The starting design was a nanobody of 118 residues, modelled against an SRPBCC domain-containing protein from Actinomycetota. Nothing was measured: every structure and every effect on binding described here was computed.

Target: MAENLAALRFTRRYGASLEEVWQVLTDPASISRWLGPPADVDARMRTVEPGRVLELDWTRRGEGGSLVRLELAPDGAGTVLVLDHSRLEARVCMGYFGFWTPRLDRFGAELREGRR

Starting nanobody: EVQLVESGGGVVQPGGSLRLSCAASGFTVSNVSMYWYRQAAGIERELIATIYISGSLYYVDSVKGRFTISRDNSENTMYLQMNSLRAEDTGLYYCARPHPYRFGALYWGQGTLVTVSS

In silico complex, binder last:
Amino acid sequence: MAENLAALRFTRRYGASLEEVWQVLTDPASISRWLGPPADVDARMRTVEPGRVLELDWTRRGEGGSLVRLELAPDGAGTVLVLDHSRLEARVCMGYFGFWTPRLDRFGAELREGRR
Amino acid sequence: EVQLVESGGGVVQPGGSLRLSCAASGFTVSNVSMYWYRQAAGIERELIATIYISGSLYYVDSVKGRFTISRDNSENTMYLQMNSLRAEDTGLYYCARPHPYRFGALYWGQGTLVTVSS
Repeated sequence: MAENLAALRFTRRYGASLEEVWQVLTDPASISRWLGPPADVDARMRTVEPGRVLELDWTRRGEGGSLVRLELAPDGAGTVLVLDHSRLEARVCMGYFGFWTPRLDRFGAELREGRR
Repeated sequence: EVQLVESGGGVVQPGGSLRLSCAASGFTVSNVSMYWYRQAAGIERELIATIYISGSLYYVDSVKGRFTISRDNSENTMYLQMNSLRAEDTGLYYCARPHPYRFGALYWGQGTLVTVSS
């Protein structure tokens, strides 16, 4: 099963502290702005290690279930975020490159504007 | 099972005060961010105050200096102290927390009505 599946990894570096990044990542009001209302996605929290790891069971209409894992690590006074979207069917993998790129850009903008 | 129960709403004159309570069960109030929203007739729910896990606070500009959010771990309750109330503060007041398992969603209480009228 895993042998027939694809994955994407995104790495982003932010000037904001771990606490600030975690807050924007997980605050529902912030999520609405950076992730948007993906009406065809059901994302359920699988693992939550505050300030370090968030894993989501990711289900989208027309796809098999997949896994999104976000890890935070210190980068000096700032933060490195690594997003792994794994267990993807190969046919939808490139679509998720286009899905995540603008959303991670909006996430970066949220950090610059504060936690709104 | 997670529950949120608001209380403390009522009718008050302009300039008056009310304290809203949000009694929580099924989780500890200091372990999650918690929120107060309000909804006036014909308008979408508006976030008005947040208390983060760290204890950091947020208020929307229209309530800054008049409203105070707090929590009491021994009673597992969040509060909203509302002072200098205005007619524009009339509405249903909801407490909320991040949904226990759906990412990006909120879990809501049933709301408590605040009416500010002369």

Numbering runs sequentially along each chain, not by an antibody scheme. The binder's CDR3 loop set Phe103 among the target's hydrophobic Ile31, Leu35, Ala43, Met45, Leu54 and Leu56. Binder Tyr101 and Phe103 made backbone hydrogen bonds to target Met45 and Ala43, while binder Pro98 and Leu106 rested on target Pro28. In CDR1, Tyr35 hydrogen-bonded to target Asp27, and in CDR2, Tyr52 lay against target Gln23.

## Design 1

The predicted outcome of F103W+L106I for target engagement was an improvement. Trp103 kept the phenylalanine's contacts, reached target Trp34 and Trp58, and hydrogen-bonded to the backbone of target Leu25. Ile106 met target Pro28 as leucine had. The larger indole, with its NH donor, probably suited the pocket better, although it was not tested alone. Both substitutions were carried forward.

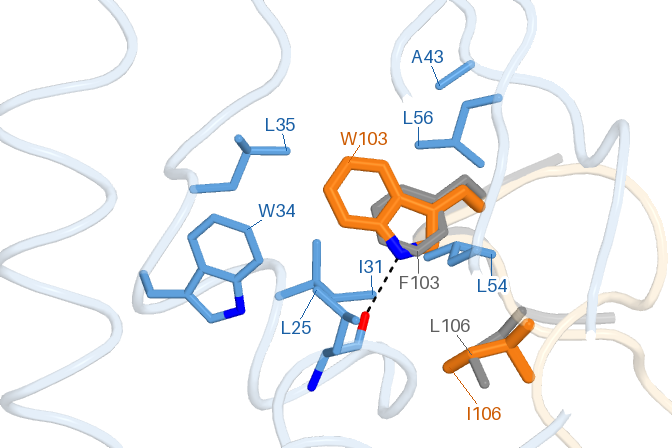
F103W+L106I near target Leu25, Ile31 and Trp34, with old side chains gray, new ones orange and target residues blue. Throughout, dashed lines are the polar contacts of just the one model drawn; the text follows the consensus of the predictions, so the two can differ.

## Design 2

With S54R+R102G+W103E introduced, the computed verdict for binding was severe impairment relative to design 1. The binder could not be placed reliably. Putting charged glutamate in the hydrophobic pocket was a plausible cause, but the other substitutions may have contributed.

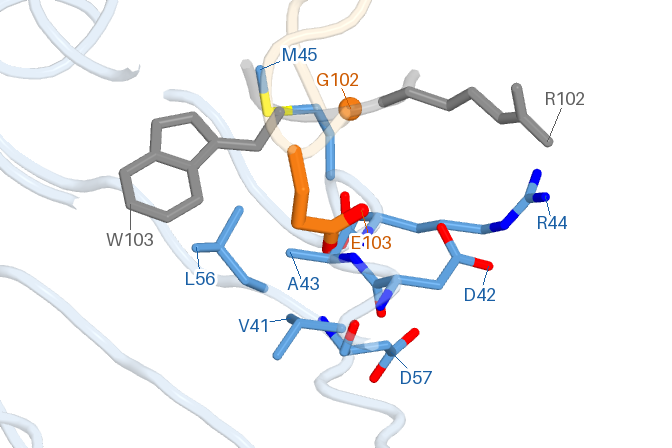
W103E+R102G laid onto the earlier pose, near target Asp42, Ala43, Arg44 and Met45.

## Design 3

Incorporating Y35I+Y52G was predicted to reduce affinity sharply, and no dependable pose emerged. Isoleucine lacks the hydroxyl that Tyr35 offered target Asp27, and glycine has no side chain to lay against target Gln23. Either loss could have mattered.

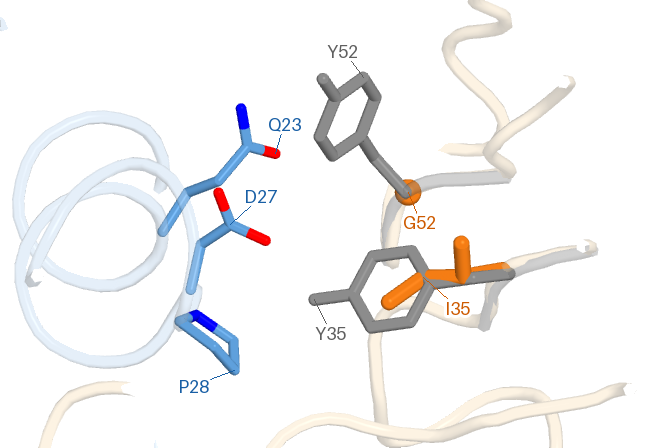
Y35I+Y52G laid onto the earlier pose, beside target Gln23, Asp27 and Pro28.

## Design 4

The modelled outcome of Y52T+Y101D was essentially no change, so design 1 remained the best design so far. Thr52 still met target Gln23, and Asp101 kept the hydrogen bond to target Met45. That bond joins two backbones, which may explain why such a different side chain was tolerated.

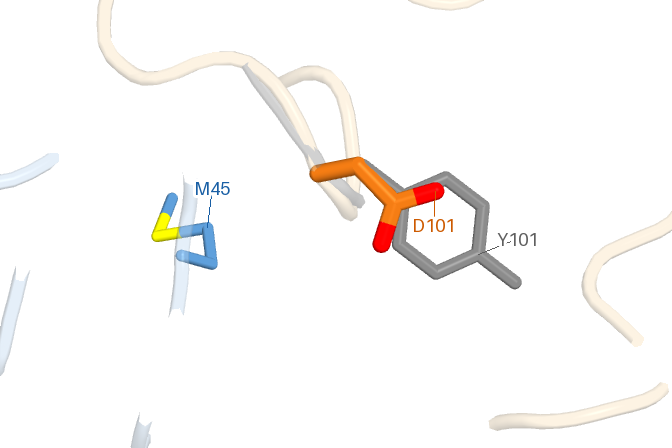
Y101D beside target Met45.

## Design 5

When I53W+I106Y was introduced, the predicted verdict was improvement. Ile53 had only grazed target Glu19 and Trp22, whereas Trp53 lay against both and reached target Pro50 and Gly51. Tyr106 kept the contact with target Pro28 and added a hydrogen bond to the Ala29 backbone. Binder Ser54 and Ser56 also gained contacts with target Glu19, and binder Tyr52 bonded to the backbone of target Arg116. The broad rings seemingly covered surface that isoleucine could not, and both were kept.

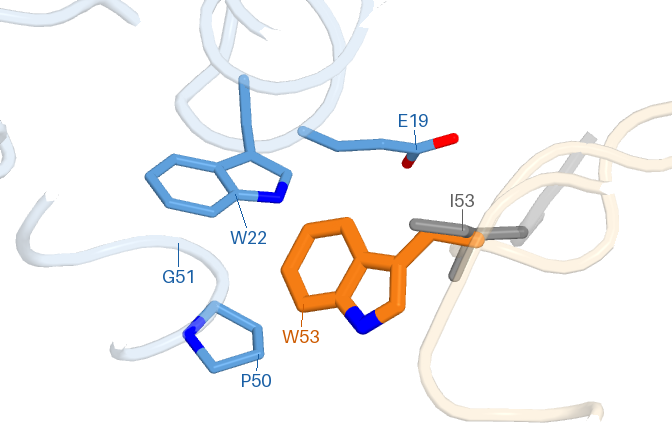
I53W among target Glu19, Trp22, Pro50 and Gly51.

## Design 6

Incorporating R102Q+W103F+G104L into design 5 greatly reduced predicted affinity and left the binder's placement uncertain. Phenylalanine had fitted the pocket at the start, so it seemed an incomplete explanation. Leucine may have crowded the spot where Gly104 skimmed target Pro28 and Ile31.

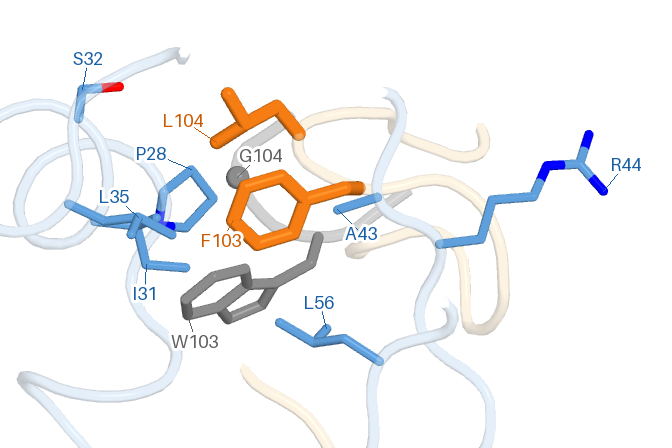
W103F+G104L near target Pro28, Ile31 and Leu35.

## Design 7

The computed outcome of W53D+A105S for engagement was a loss. Asp53 made no lasting contact, and the neighboring CDR2 contacts gained in design 5 disappeared. Ser105 brushed target Pro28 just as alanine had, so the likelier cause was exchanging a ring for a short acid near target Glu19.

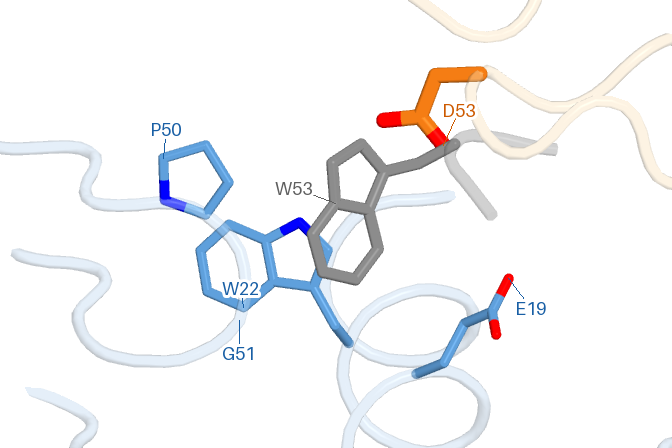
W53D near target Glu19, Trp22 and Pro50.

## Design 8

With W53S+R102L, the modelled verdict for binding was heavy impairment. Ser53 lost the tryptophan's contacts, and binder Tyr52 and Ser56 lost their hydrogen bonds to the target. Leu102 still lay against target Arg44. Serine was probably too small to replace the ring, although the contacts did not explain why this design fared worse than design 7.

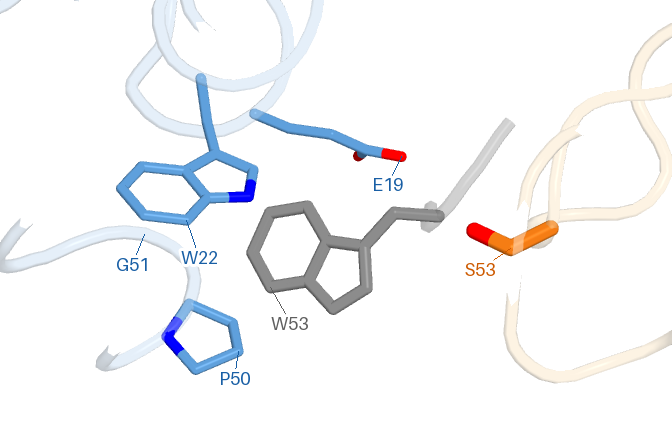
W53S near target Glu19, Trp22 and Gly51.

## Design 9

Incorporating W53I+R102W was expected to reduce affinity. Trp102 touched target Ala43 as well as Arg44, but Ile53 held no stable contact, and binder Ser54 and Ser56 let go of target Glu19. Any benefit along the target strand apparently failed to offset the CDR2 losses.

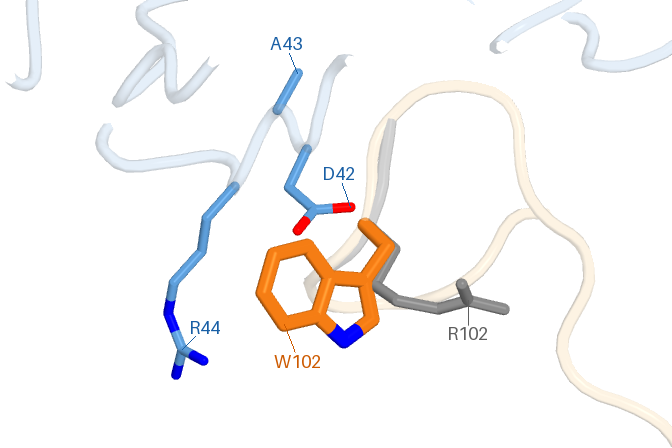
R102W beside target Asp42, Ala43 and Arg44.

## Design 10

The predicted outcome of S54Y+Y58H+Y101E was an improvement over design 5. Tyr54 gave up serine's hydrogen bond to target Glu19 but lay across both Glu19 and Glu20, and binder Trp53 gained a bond to the Glu19 backbone. Glu101 preserved the backbone pairing with target Met45.

His58 lost touch with target Arg116, and the hydrogen bonds from binder Tyr52 and Ser56 went too, suggesting that these contacts were dispensable. Better coverage of the target helix may have outweighed them. All three substitutions entered the best design so far.

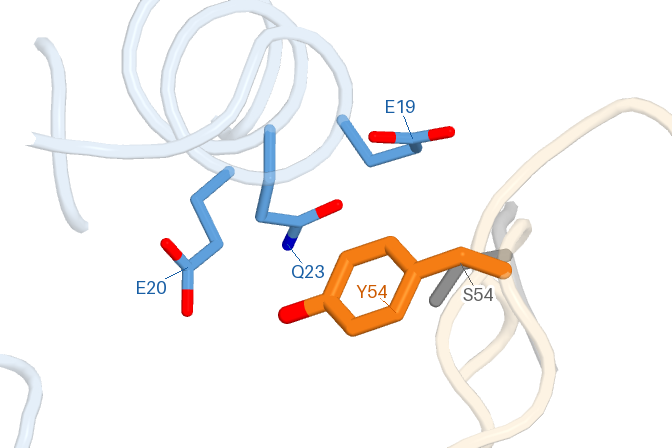
S54Y beside target Glu19, Glu20 and Gln23.

## Design 11

Once W53R+W103F was introduced into design 10, the computed verdict was impairment. Arg53 touched only target Pro50, abandoning Glu19, Trp22 and Gly51. Phe103 stayed in the pocket but lost target Trp58 and the bond to Leu25. Each site thus surrendered both surface contact and a hydrogen bond, and either could have been responsible.

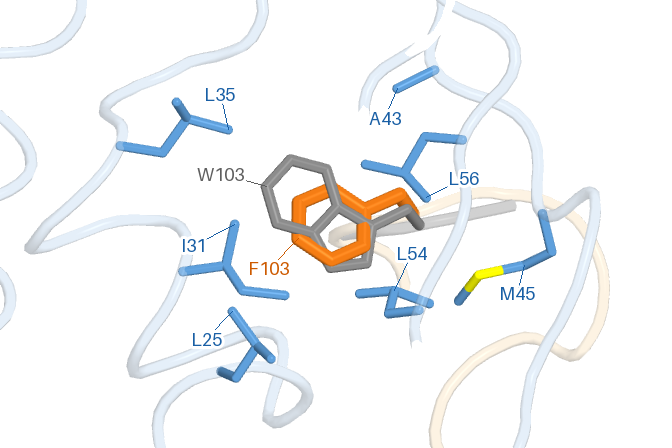
W103F among target Leu25, Ile31, Leu35 and Met45.

## Design 12

Incorporating E101Y+Y106F left predicted affinity about the same, and design 10 was retained. Tyr101 kept the backbone bond to target Met45. Phe106 stayed on target Pro28 without the tyrosine's hydrogen bonds to Asp27 and Ala29, which suggested that the ring mattered more than its hydroxyl.

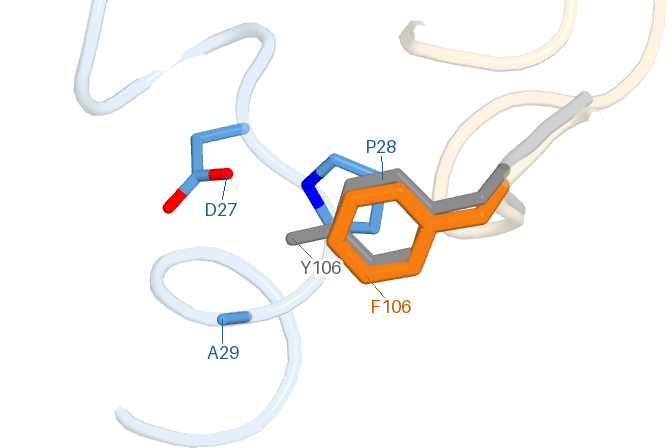
Y106F beside target Asp27, Pro28 and Ala29.

## Design 13

The modelled outcome of W53N+Y106V for engagement was a large loss. Asn53 merely grazed target Gln23, and Val106 kept only the contact with target Pro28. Binder Tyr35 gained contact with that proline but lost a hydrogen bond to target Gln23. A new salt bridge from binder Glu101 to target Arg44 apparently could not make up for removing both rings.

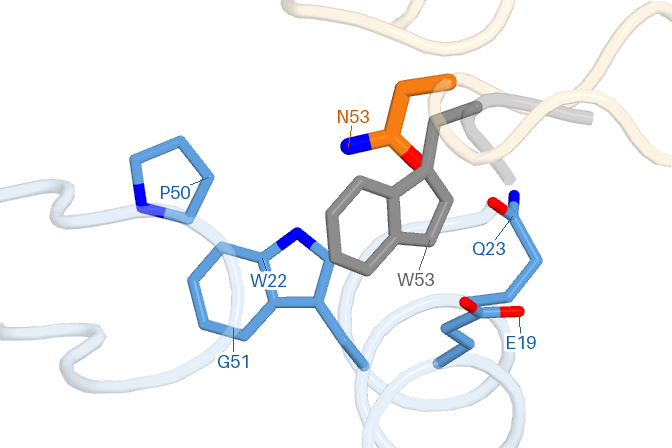
W53N near target Glu19, Trp22 and Gln23.

## Design 14

With Y54E+H99I+E101L, the predicted verdict was severe impairment, and no trustworthy pose was found. Glu54 may have been repelled by target Glu19 and Glu20, where tyrosine had rested. Its effect could not be separated from those of the two substitutions near target Met45.

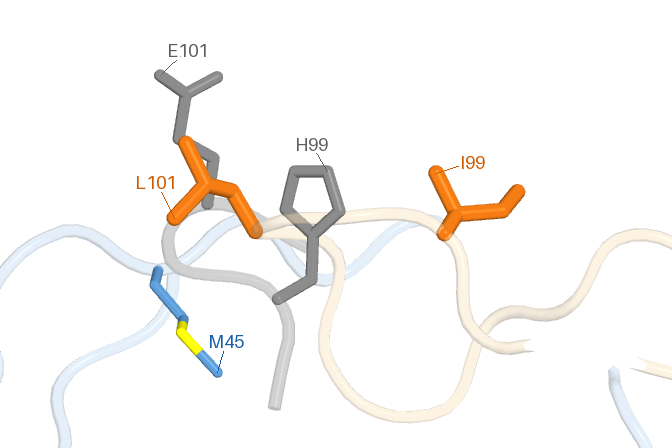
E101L+H99I near target Met45.

## Design 15

Incorporating W103L+Y106V reduced computed affinity. Leu103 kept the backbone bond to target Ala43 but no longer reached target Leu25, Trp34, Leu35, Leu54 or Trp58, probably leaving the pocket underfilled. Val106 lacked the tyrosine's hydrogen bonds, and binder Tyr35 again lost its bond to target Gln23.

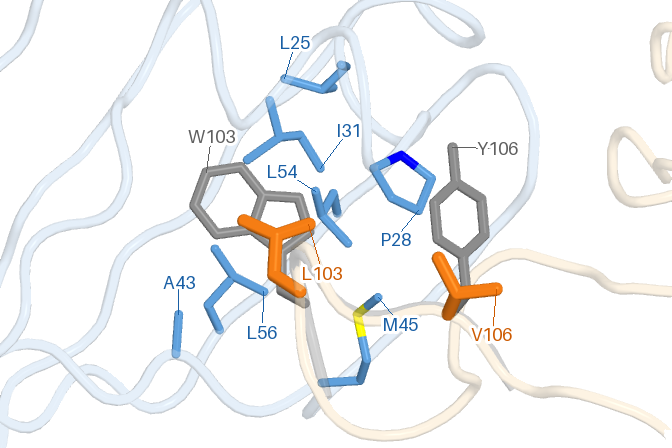
W103L+Y106V near target Leu25, Pro28, Ile31 and Met45.

## Design 16

The predicted outcome of G104V+Y106D was a loss. Val104 settled against target Ile31, so some bulk could be accommodated there. Asp106 still touched target Pro28 and formed a salt bridge with target Arg116, but it lost the tyrosine's hydrogen bonds and sat close to target Asp27. Repulsion between those acids plausibly contributed.

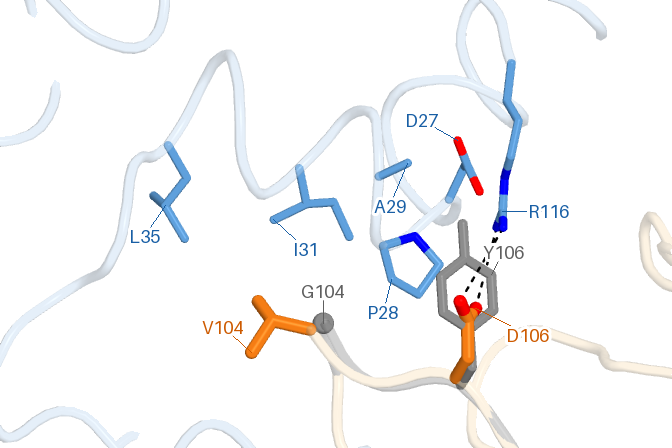
Y106D+G104V near target Asp27, Pro28, Ile31 and Arg116.

## Design 17

When Y54S+Y106V was introduced, the modelled verdict for binding was major impairment. Ser54 touched target Glu19 but not Glu20, and Val106 met only target Pro28. Hydrogen bonds from binder Ser33 and Tyr35 to target Gln23 vanished, as did that from binder Trp53 to target Glu19. The two tyrosines may therefore have helped to seat other parts of the interface.

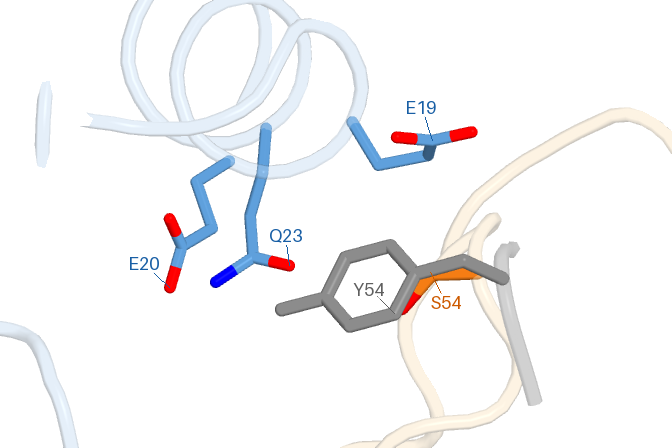
Y54S beside target Glu19, Glu20 and Gln23.

## What the predictions favored

Design 10 was the best overall, with far better predicted binding than the start. It carried I53W+S54Y+Y58H+Y101E+F103W+L106Y.

Final nanobody: EVQLVESGGGVVQPGGSLRLSCAASGFTVSNVSMYWYRQAAGIERELIATIYWYGSLHYVDSVKGRFTISRDNSENTMYLQMNSLRAEDTGLYYCARPHPERWGAYYWGQGTLVTVSS

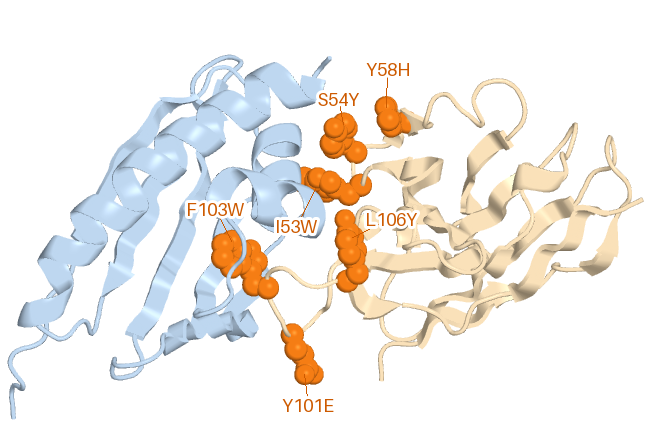
The final complex, with the target pale blue, the binder pale orange and side chains that differ from the start as orange spheres.

Because substitutions always came in groups, the preferences at single positions remain inferences. In CDR3, the predictions favored tryptophan at 103, filling the hydrophobic pocket and bonding to the backbone of target Leu25, and an aromatic ring at 106 over target Pro28. In CDR2, they favored tryptophan at 53 and tyrosine at 54 against the target helix bearing Glu19, Glu20 and Trp22. Between these patches, binder Ser33 and Tyr35 offered hydroxyls to target Gln23, with Tyr35 also reaching target Asp27. Binder position 101 worked through its backbone and accepted tyrosine, aspartate or glutamate.

The predictions disfavored designs with a smaller or charged residue at binder position 103, any tested replacement for Trp53, valine at 106, or acids at 53, 54 or 106, close to the target's own acids. Designs that replaced binder Tyr35, Arg102 or Gly104 also fared poorly, so keeping those residues was the more cautious choice.